Side-chain swaps in a nanobody against a bacterial GNAT acetyltransferase

Our target is a bacterial GNAT family N-acetyltransferase: MEAVLLDTTLHIRDHFECEQPSLTAYLKTQASQDVKKRLAACFVIVNDTNHIIGYYTLANHSLDRALVPDKYQKRIPPSYHVPVTLLGRLARDYSAKKTGLGEMLLMDALHRAYQISKNSIGSMAVVVDPIDEKAVLFYDKYGFITLPDSGKMFLPLQTIASLF

Our starting binder is a nanobody of 122 residues: DVQLVESGGGLVQPGGSLRLSCAASGFTSSVLALGWFRQAPGKEREFIGAIFVETGSTWYAYSEKGRFTISRDNSKNTLYLQMNSLRPEDTAVYYCAAAIVDRARNGLYWYWGQGTLVTVSS

A model of the two together, with the target as the first chain:
Amino acid sequence: MEAVLLDTTLHIRDHFECEQPSLTAYLKTQASQDVKKRLAACFVIVNDTNHIIGYYTLANHSLDRALVPDKYQKRIPPSYHVPVTLLGRLARDYSAKKTGLGEMLLMDALHRAYQISKNSIGSMAVVVDPIDEKAVLFYDKYGFITLPDSGKMFLPLQTIASLF
Amino acid sequence: DVQLVESGGGLVQPGGSLRLSCAASGFTSSVLALGWFRQAPGKEREFIGAIFVETGSTWYAYSEKGRFTISRDNSKNTLYLQMNSLRPEDTAVYYCAAAIVDRARNGLYWYWGQGTLVTVSS
Repeated sequence: MEAVLLDTTLHIRDHFECEQPSLTAYLKTQASQDVKKRLAACFVIVNDTNHIIGYYTLANHSLDRALVPDKYQKRIPPSYHVPVTLLGRLARDYSAKKTGLGEMLLMDALHRAYQISKNSIGSMAVVVDPIDEKAVLFYDKYGFITLPDSGKMFLPLQTIASLF
Repeated sequence: DVQLVESGGGLVQPGGSLRLSCAASGFTSSVLALGWFRQAPGKEREFIGAIFVETGSTWYAYSEKGRFTISRDNSKNTLYLQMNSLRPEDTAVYYCAAAIVDRARNGLYWYWGQGTLVTVSS
């Protein structure tokens, strides 16, 4: 099971529904526009009838040097902004509950971010913006650490590279 | 302490099948996933895929669709790798591994078994 780029001519999103209404609405009403404007890439997993059962988005992002953990901050020249990959959204349909699809989406996203950073565009970390406490616990389980003052969570590409 | 012992390696002809086993013990709540890697002679270690302990879901980094299947028998704490349609380029040492969250290191890390050799030749 592998995530692919959103194709609105093939992938059916009309019945998608997840626990977070904003993530449900995003897929249905905004994701294709963000892709067209190159504000994000949207990757989806579909069932046998091409209905979307899960998705995530990736975008280039930067962090202020001051927002990274002290261990990494010292290794960054003061004039640099920190290049990162934003895993901006990750959601699964209710029908995929208890199937482990969230873990599969995360692994797919981390692997894709690793390949991009290895072969194409510099990125120091994957960063997430958890929408609620449940999301914080999910990312924490996979070794993401909370950044000071922002509520974002951070997983270094050096760590991600060792996974693959 | 997690311990991982692979078995089932050996010589197999091209086109054949082989099932590797990994006896896993010493699980803690920090073990997130069990996975398979391989290392062919003179090459870097290659991630094949993993099964998540909590949900039983699988993820494969390897692009060989349908030839390799990861499964687990929870009652026996045994991880399996089913390999079908084997080719000479599948010759490698195959490693079972456990993904463990290490809070002191701020990360998720693999801990490795000793490996089992698979040789595919006519």

We number straight along each chain, without an antibody numbering scheme. Every structure and every effect on binding here is computed, and none is measured.

Let's look at the site. The nanobody's CDR2 lies against a target helix carrying E103, M104, M107, D108 and H111, and against G100 in the loop before it. CDR1 and CDR3 reach a second helical patch, target D140, K141 and Y142. CDR3 and the framework also meet the target's last two residues, L163 and F164. Each round makes one or two swaps in the best nanobody so far, which we call the parent.

1. We begin with S57D in CDR2 and V101T in CDR3, and in the prediction the pair seems to hurt binding badly. The parent's S57 rests on target G100 and M104 and hydrogen bonds to E103, while its V101 only grazes target K141. The variant cannot be placed on the target reliably. An aspartate beside that glutamate could be repelled, but we cannot separate the two swaps. We keep the parent.

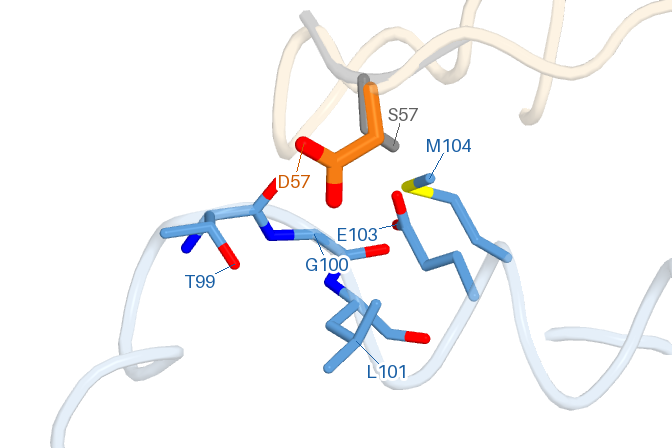
S57D laid onto the parent's pose, with the old side chain gray, the new one orange, and target residues including G100, E103 and M104 blue. Throughout, dashed lines are the polar contacts of just the one model drawn; the text counts only contacts that most of the models share.

2. Next is mutant T55N, in CDR2, and predicted binding is greatly diminished. The threonine sits against target G100 and hydrogen bonds to E103; with asparagine, no dependable arrangement emerges. Asparagine can form hydrogen bonds too, so perhaps what we lose is threonine's compact, branched shape.

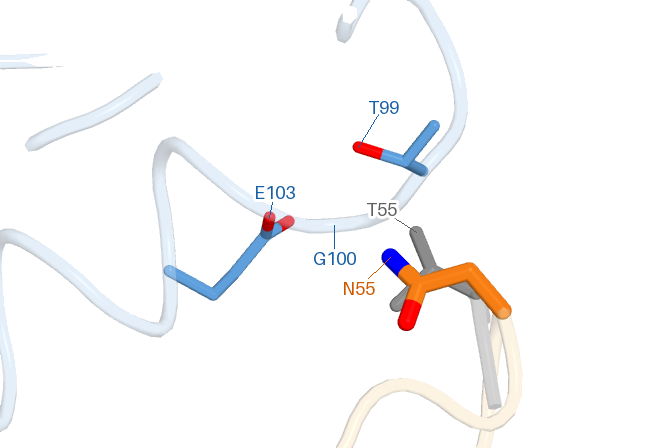
T55N beside target T99, G100 and E103.

3. Against the target, F52N in CDR2 makes for a far worse predicted binder. The phenylalanine ring touches target E103, M107 and Y142, bridging the two helical patches. The variant finds no convincing position, plausibly because a small polar amide cannot replace that broad nonpolar surface.

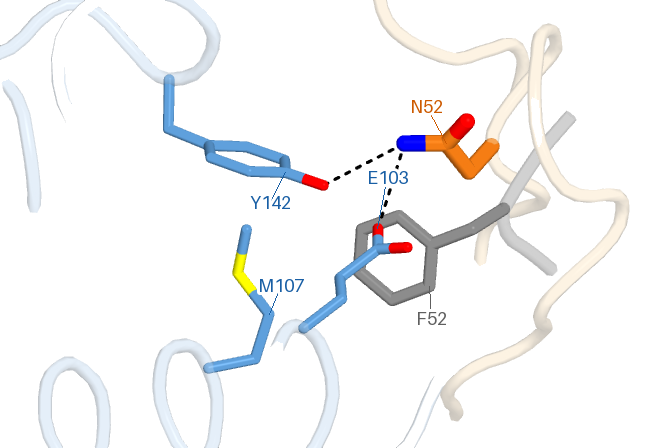
F52N with target E103, M107 and Y142.

4. W59H, also in CDR2, is predicted to render the binder much less potent at binding the target. The tryptophan spreads over target M104, M107, D108, H111 and F164. Histidine is smaller and more polar, and probably covers too little of this surface, though we have no trustworthy complex to inspect.

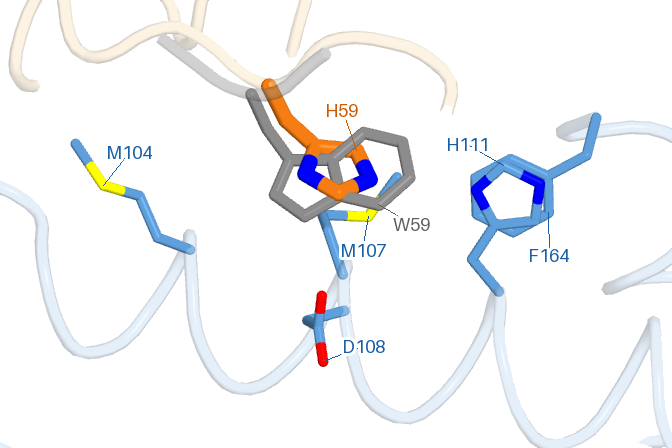
W59H among target M104, M107, D108, H111 and F164.

5. The outcome of T55H is a predicted loss of binding. Histidine keeps the contact with target G100, adds K98 and T99, and hydrogen bonds to the K98 backbone, but gives up threonine's bond to target E103. Apparently, reaching further along the loop does not make up for a compact fit beside the helix.

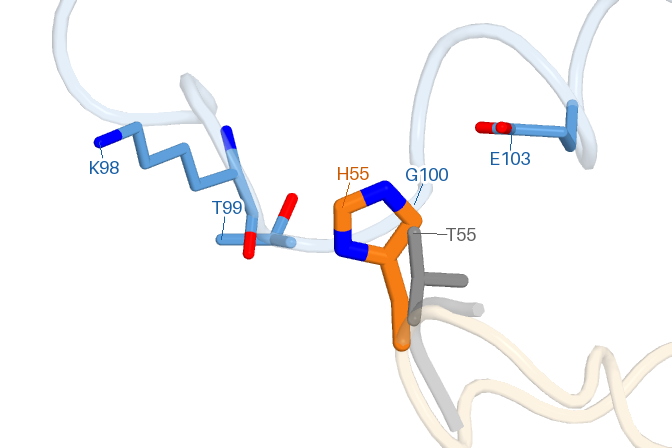
T55H near target K98, T99, G100 and E103.

6. Now V101Y, in CDR3, which seems to hurt modelled binding severely. Valine just brushes target K141, and with tyrosine the nanobody has no well-defined place on the target. A light contact need not mean spare room, and the large ring may simply not fit.

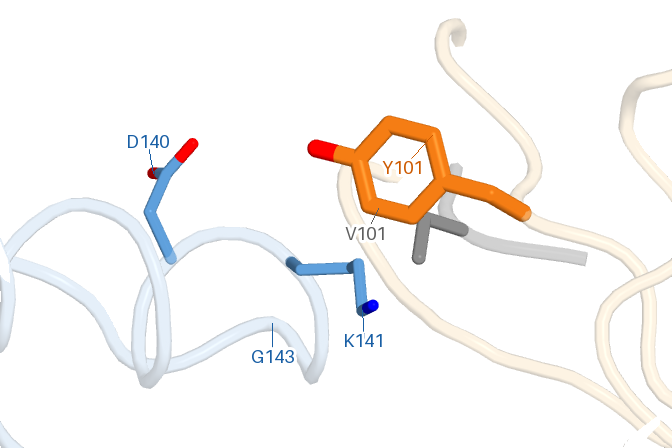
V101Y with target D140, K141 and G143.

7. With mutant S57V, predicted binding is roughly preserved. Valine still lies on target G100 and M104 but cannot make serine's hydrogen bond to E103, so that bond looks dispensable. Other contacts shift: binder W59, for example, loses target M104 and D108 and gains a hydrogen bond to the L163 backbone. With no clear benefit, we keep serine.

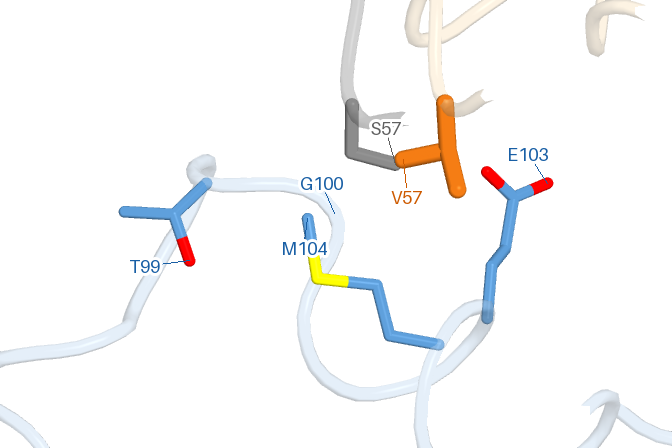
S57V beside target G100, E103 and M104.

8. T58A, in CDR2, makes for a worse binder in the prediction. Threonine scarcely reaches target M104, and alanine makes no lasting contact. Yet binder S57 also loses target G100, binder W59 loses target M104, and binder L32 loses target K141. The threonine may help hold its neighbours in position.

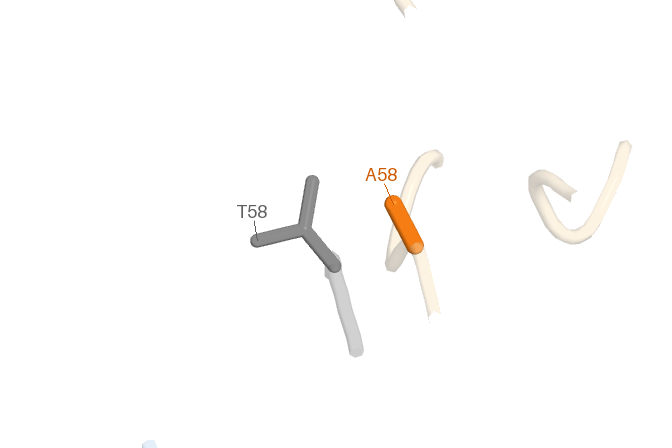
T58A, with no target residue close enough to be drawn.

9. W110I, in CDR3, is expected to leave the binder neither clearly more nor less potent. Tryptophan leans on target L163 and hydrogen bonds to its backbone, whereas isoleucine touches S162. Some contacts elsewhere disappear, but the binder's framework may compensate: its F37 meets target F164, its E44 forms a salt bridge with target K118, and its Y62 hydrogen bonds to target D108. The parent stays.

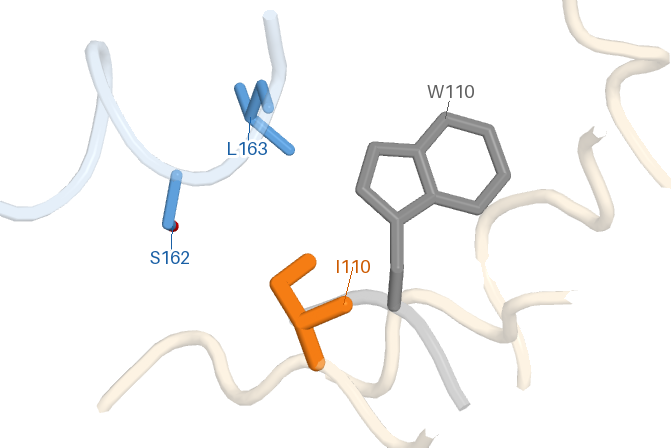
W110I next to target S162 and L163.

10. The outcome of W59H together with V101N is a loss of computed binding. Of tryptophan's broad footprint, histidine retains only target M107 and D108. Asparagine turns valine's faint touch into hydrogen bonds with the backbone of target D140 and K141. The loss is milder than with W59H alone, suggesting that asparagine offsets some of the damage, but we leave the pair behind.

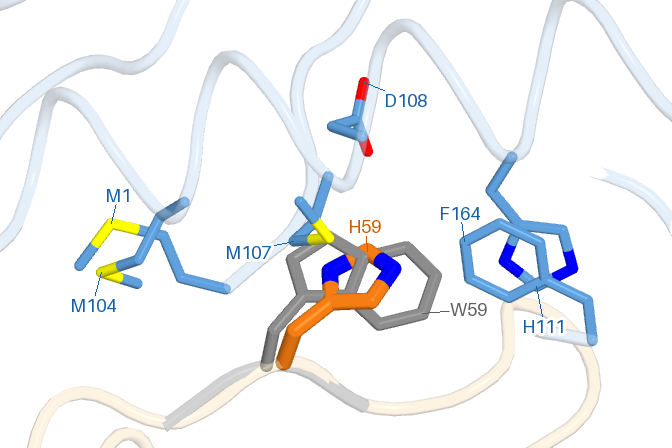
W59H with target residues including M104, M107, D108, H111 and F164.

11. Now take S57W with W59I, a pair that seems to hurt predicted binding. The new tryptophan reaches target M1, L101 and M104, without serine's contacts to G100 and E103. Isoleucine only skims target M104, M107 and F164, and binder K65 loses its salt bridge to target E2. A large ring at 57 apparently cannot stand in for one at 59, though either swap could be responsible.

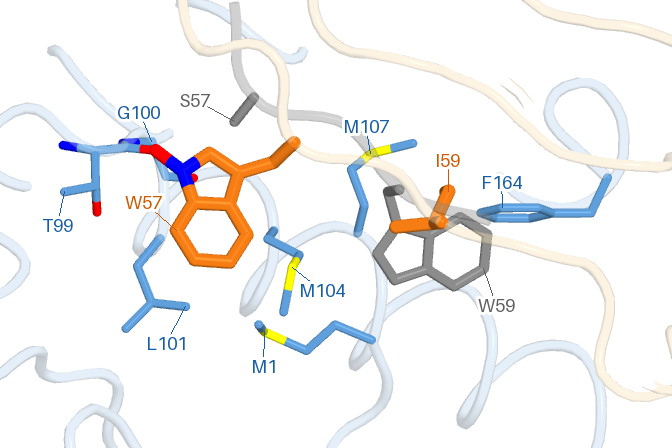
S57W and W59I with target residues including M1, L101, M104, M107 and F164.

12. In mutant N106G, in CDR3, modelled binding is diminished. Asparagine rests against target I145, while glycine makes only glancing contact with I145 and Y72. Binder L32, S57 and W59 also lose some packing. Glycine may loosen the loop, with effects beyond its own position.

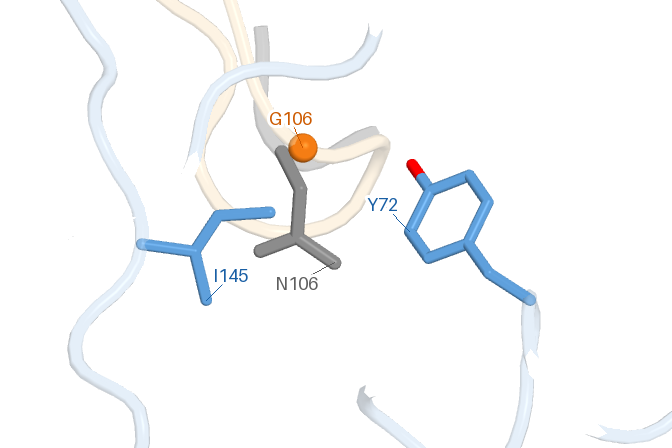
N106G near target Y72 and I145.

13. Against the target, F52Y makes for a much worse predicted binder. We add only a hydroxyl to the ring that meets target E103, M107 and Y142, yet no reliable complex results. Since asparagine fares badly too, this spot probably needs a nonpolar group of closely matched size. Our parent is still the starting design.

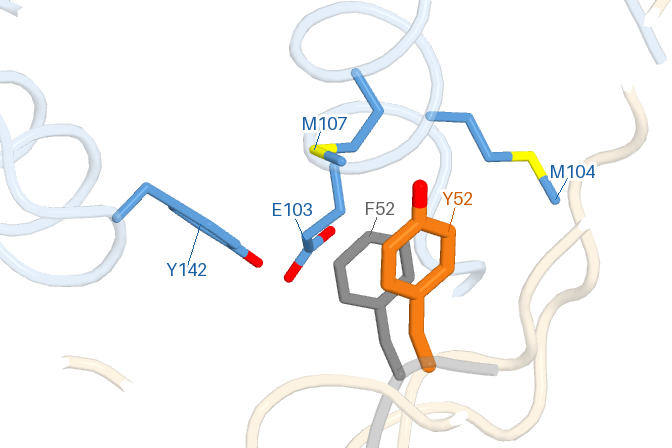
F52Y among target E103, M104, M107 and Y142.

14. V101N on its own is predicted to render the binder more potent at binding the target. Where valine hardly met target K141, asparagine hydrogen bonds to the backbone of D140 and K141, this time with binder W59 intact. A small amide seems suited to backbone groups that valine cannot bond with, in a space that may be too tight for tyrosine. This becomes the parent.

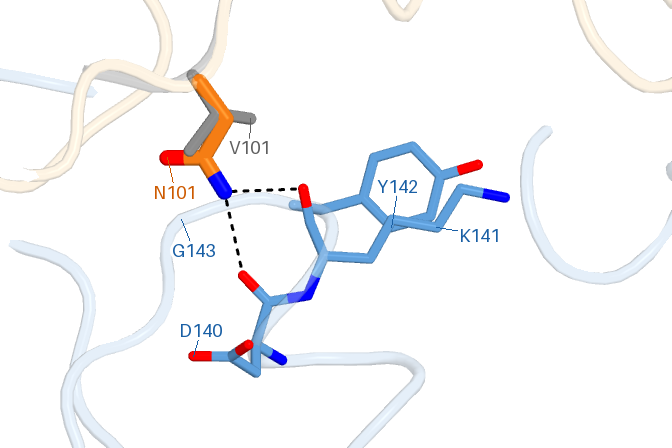
V101N beside target D140, K141, Y142 and G143.

15. The outcome of adding L34M in CDR1 and T55V in CDR2 is a predicted gain in binding. Neither leucine nor methionine at 34 holds a target contact. Valine at 55 keeps target G100 and lies against E103 instead of hydrogen bonding to it. Binder E54 no longer sits close to the like charge of target E103, and binder F47 gains target M107. Valine preserves the branched shape that asparagine and histidine lack, which may matter, but neither swap is tested alone. We carry both forward.

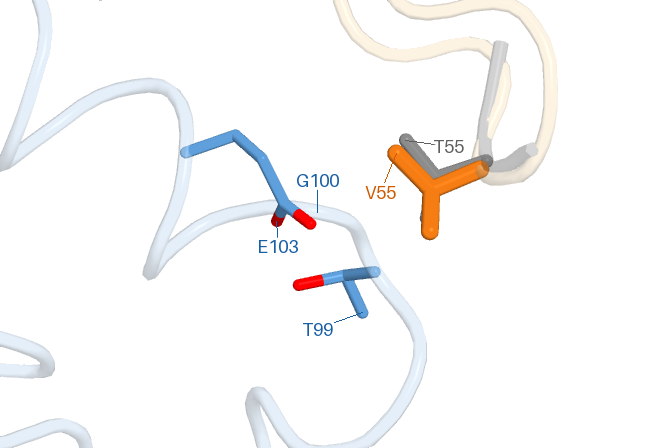
T55V with target T99, G100 and E103.

16. A99L, in CDR3, seems to help binding in the prediction. Alanine has no consistent target contact, and leucine only just reaches target L163. That touch hardly explains the gain; the larger side chain might instead support the loop from within. We keep the swap.

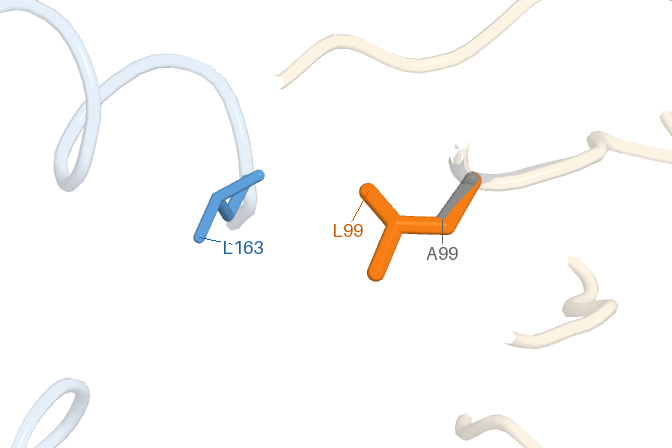
A99L near target L163.

Our best design therefore carries L34M, T55V, A99L and V101N, and its predicted binding is far better than at the start, with a confidently modelled interface. Here is its sequence: DVQLVESGGGLVQPGGSLRLSCAASGFTSSVLAMGWFRQAPGKEREFIGAIFVEVGSTWYAYSEKGRFTISRDNSKNTLYLQMNSLRPEDTAVYYCAALINDRARNGLYWYWGQGTLVTVSS

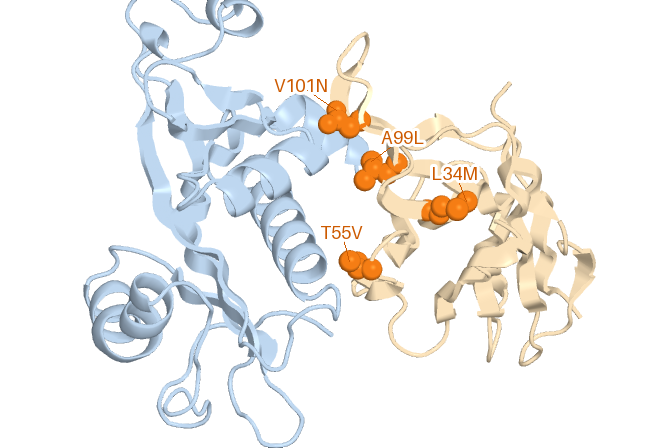
The whole final complex, with the target pale blue, the binder pale orange, and the side chains from L34M, T55V, A99L and V101N as orange spheres.

So what does this target want from a binder? The predictions favor an aromatic core in CDR2: phenylalanine at 52, between target M107 and Y142, and tryptophan at 59, across the target helix from M104 to H111 and onto F164. Beside target G100 and E103, they favor compact side chains, with branched valine or threonine at binder 55 and serine or valine at 57. In CDR3, they favor asparagine at 101, bonding to the backbone of target D140 and K141.

Around that core, binder F47 and L108 cover the target's nonpolar chain end, as does W110, where isoleucine is tolerated. Binder E54, K65 and R103 pair with target K141, E2 and D140 respectively, though no swap tests those salt bridges. Leucine at binder 99 is favored despite little contact, and methionine at 34 is supported only alongside valine at 55.

The predictions argue against polar replacements at binder 52, smaller residues at 59, asparagine or histidine at 55, tyrosine at 101, and trimming T58 or N106. Aspartate and tryptophan at 57 are suspect too, although we see each only in a pair.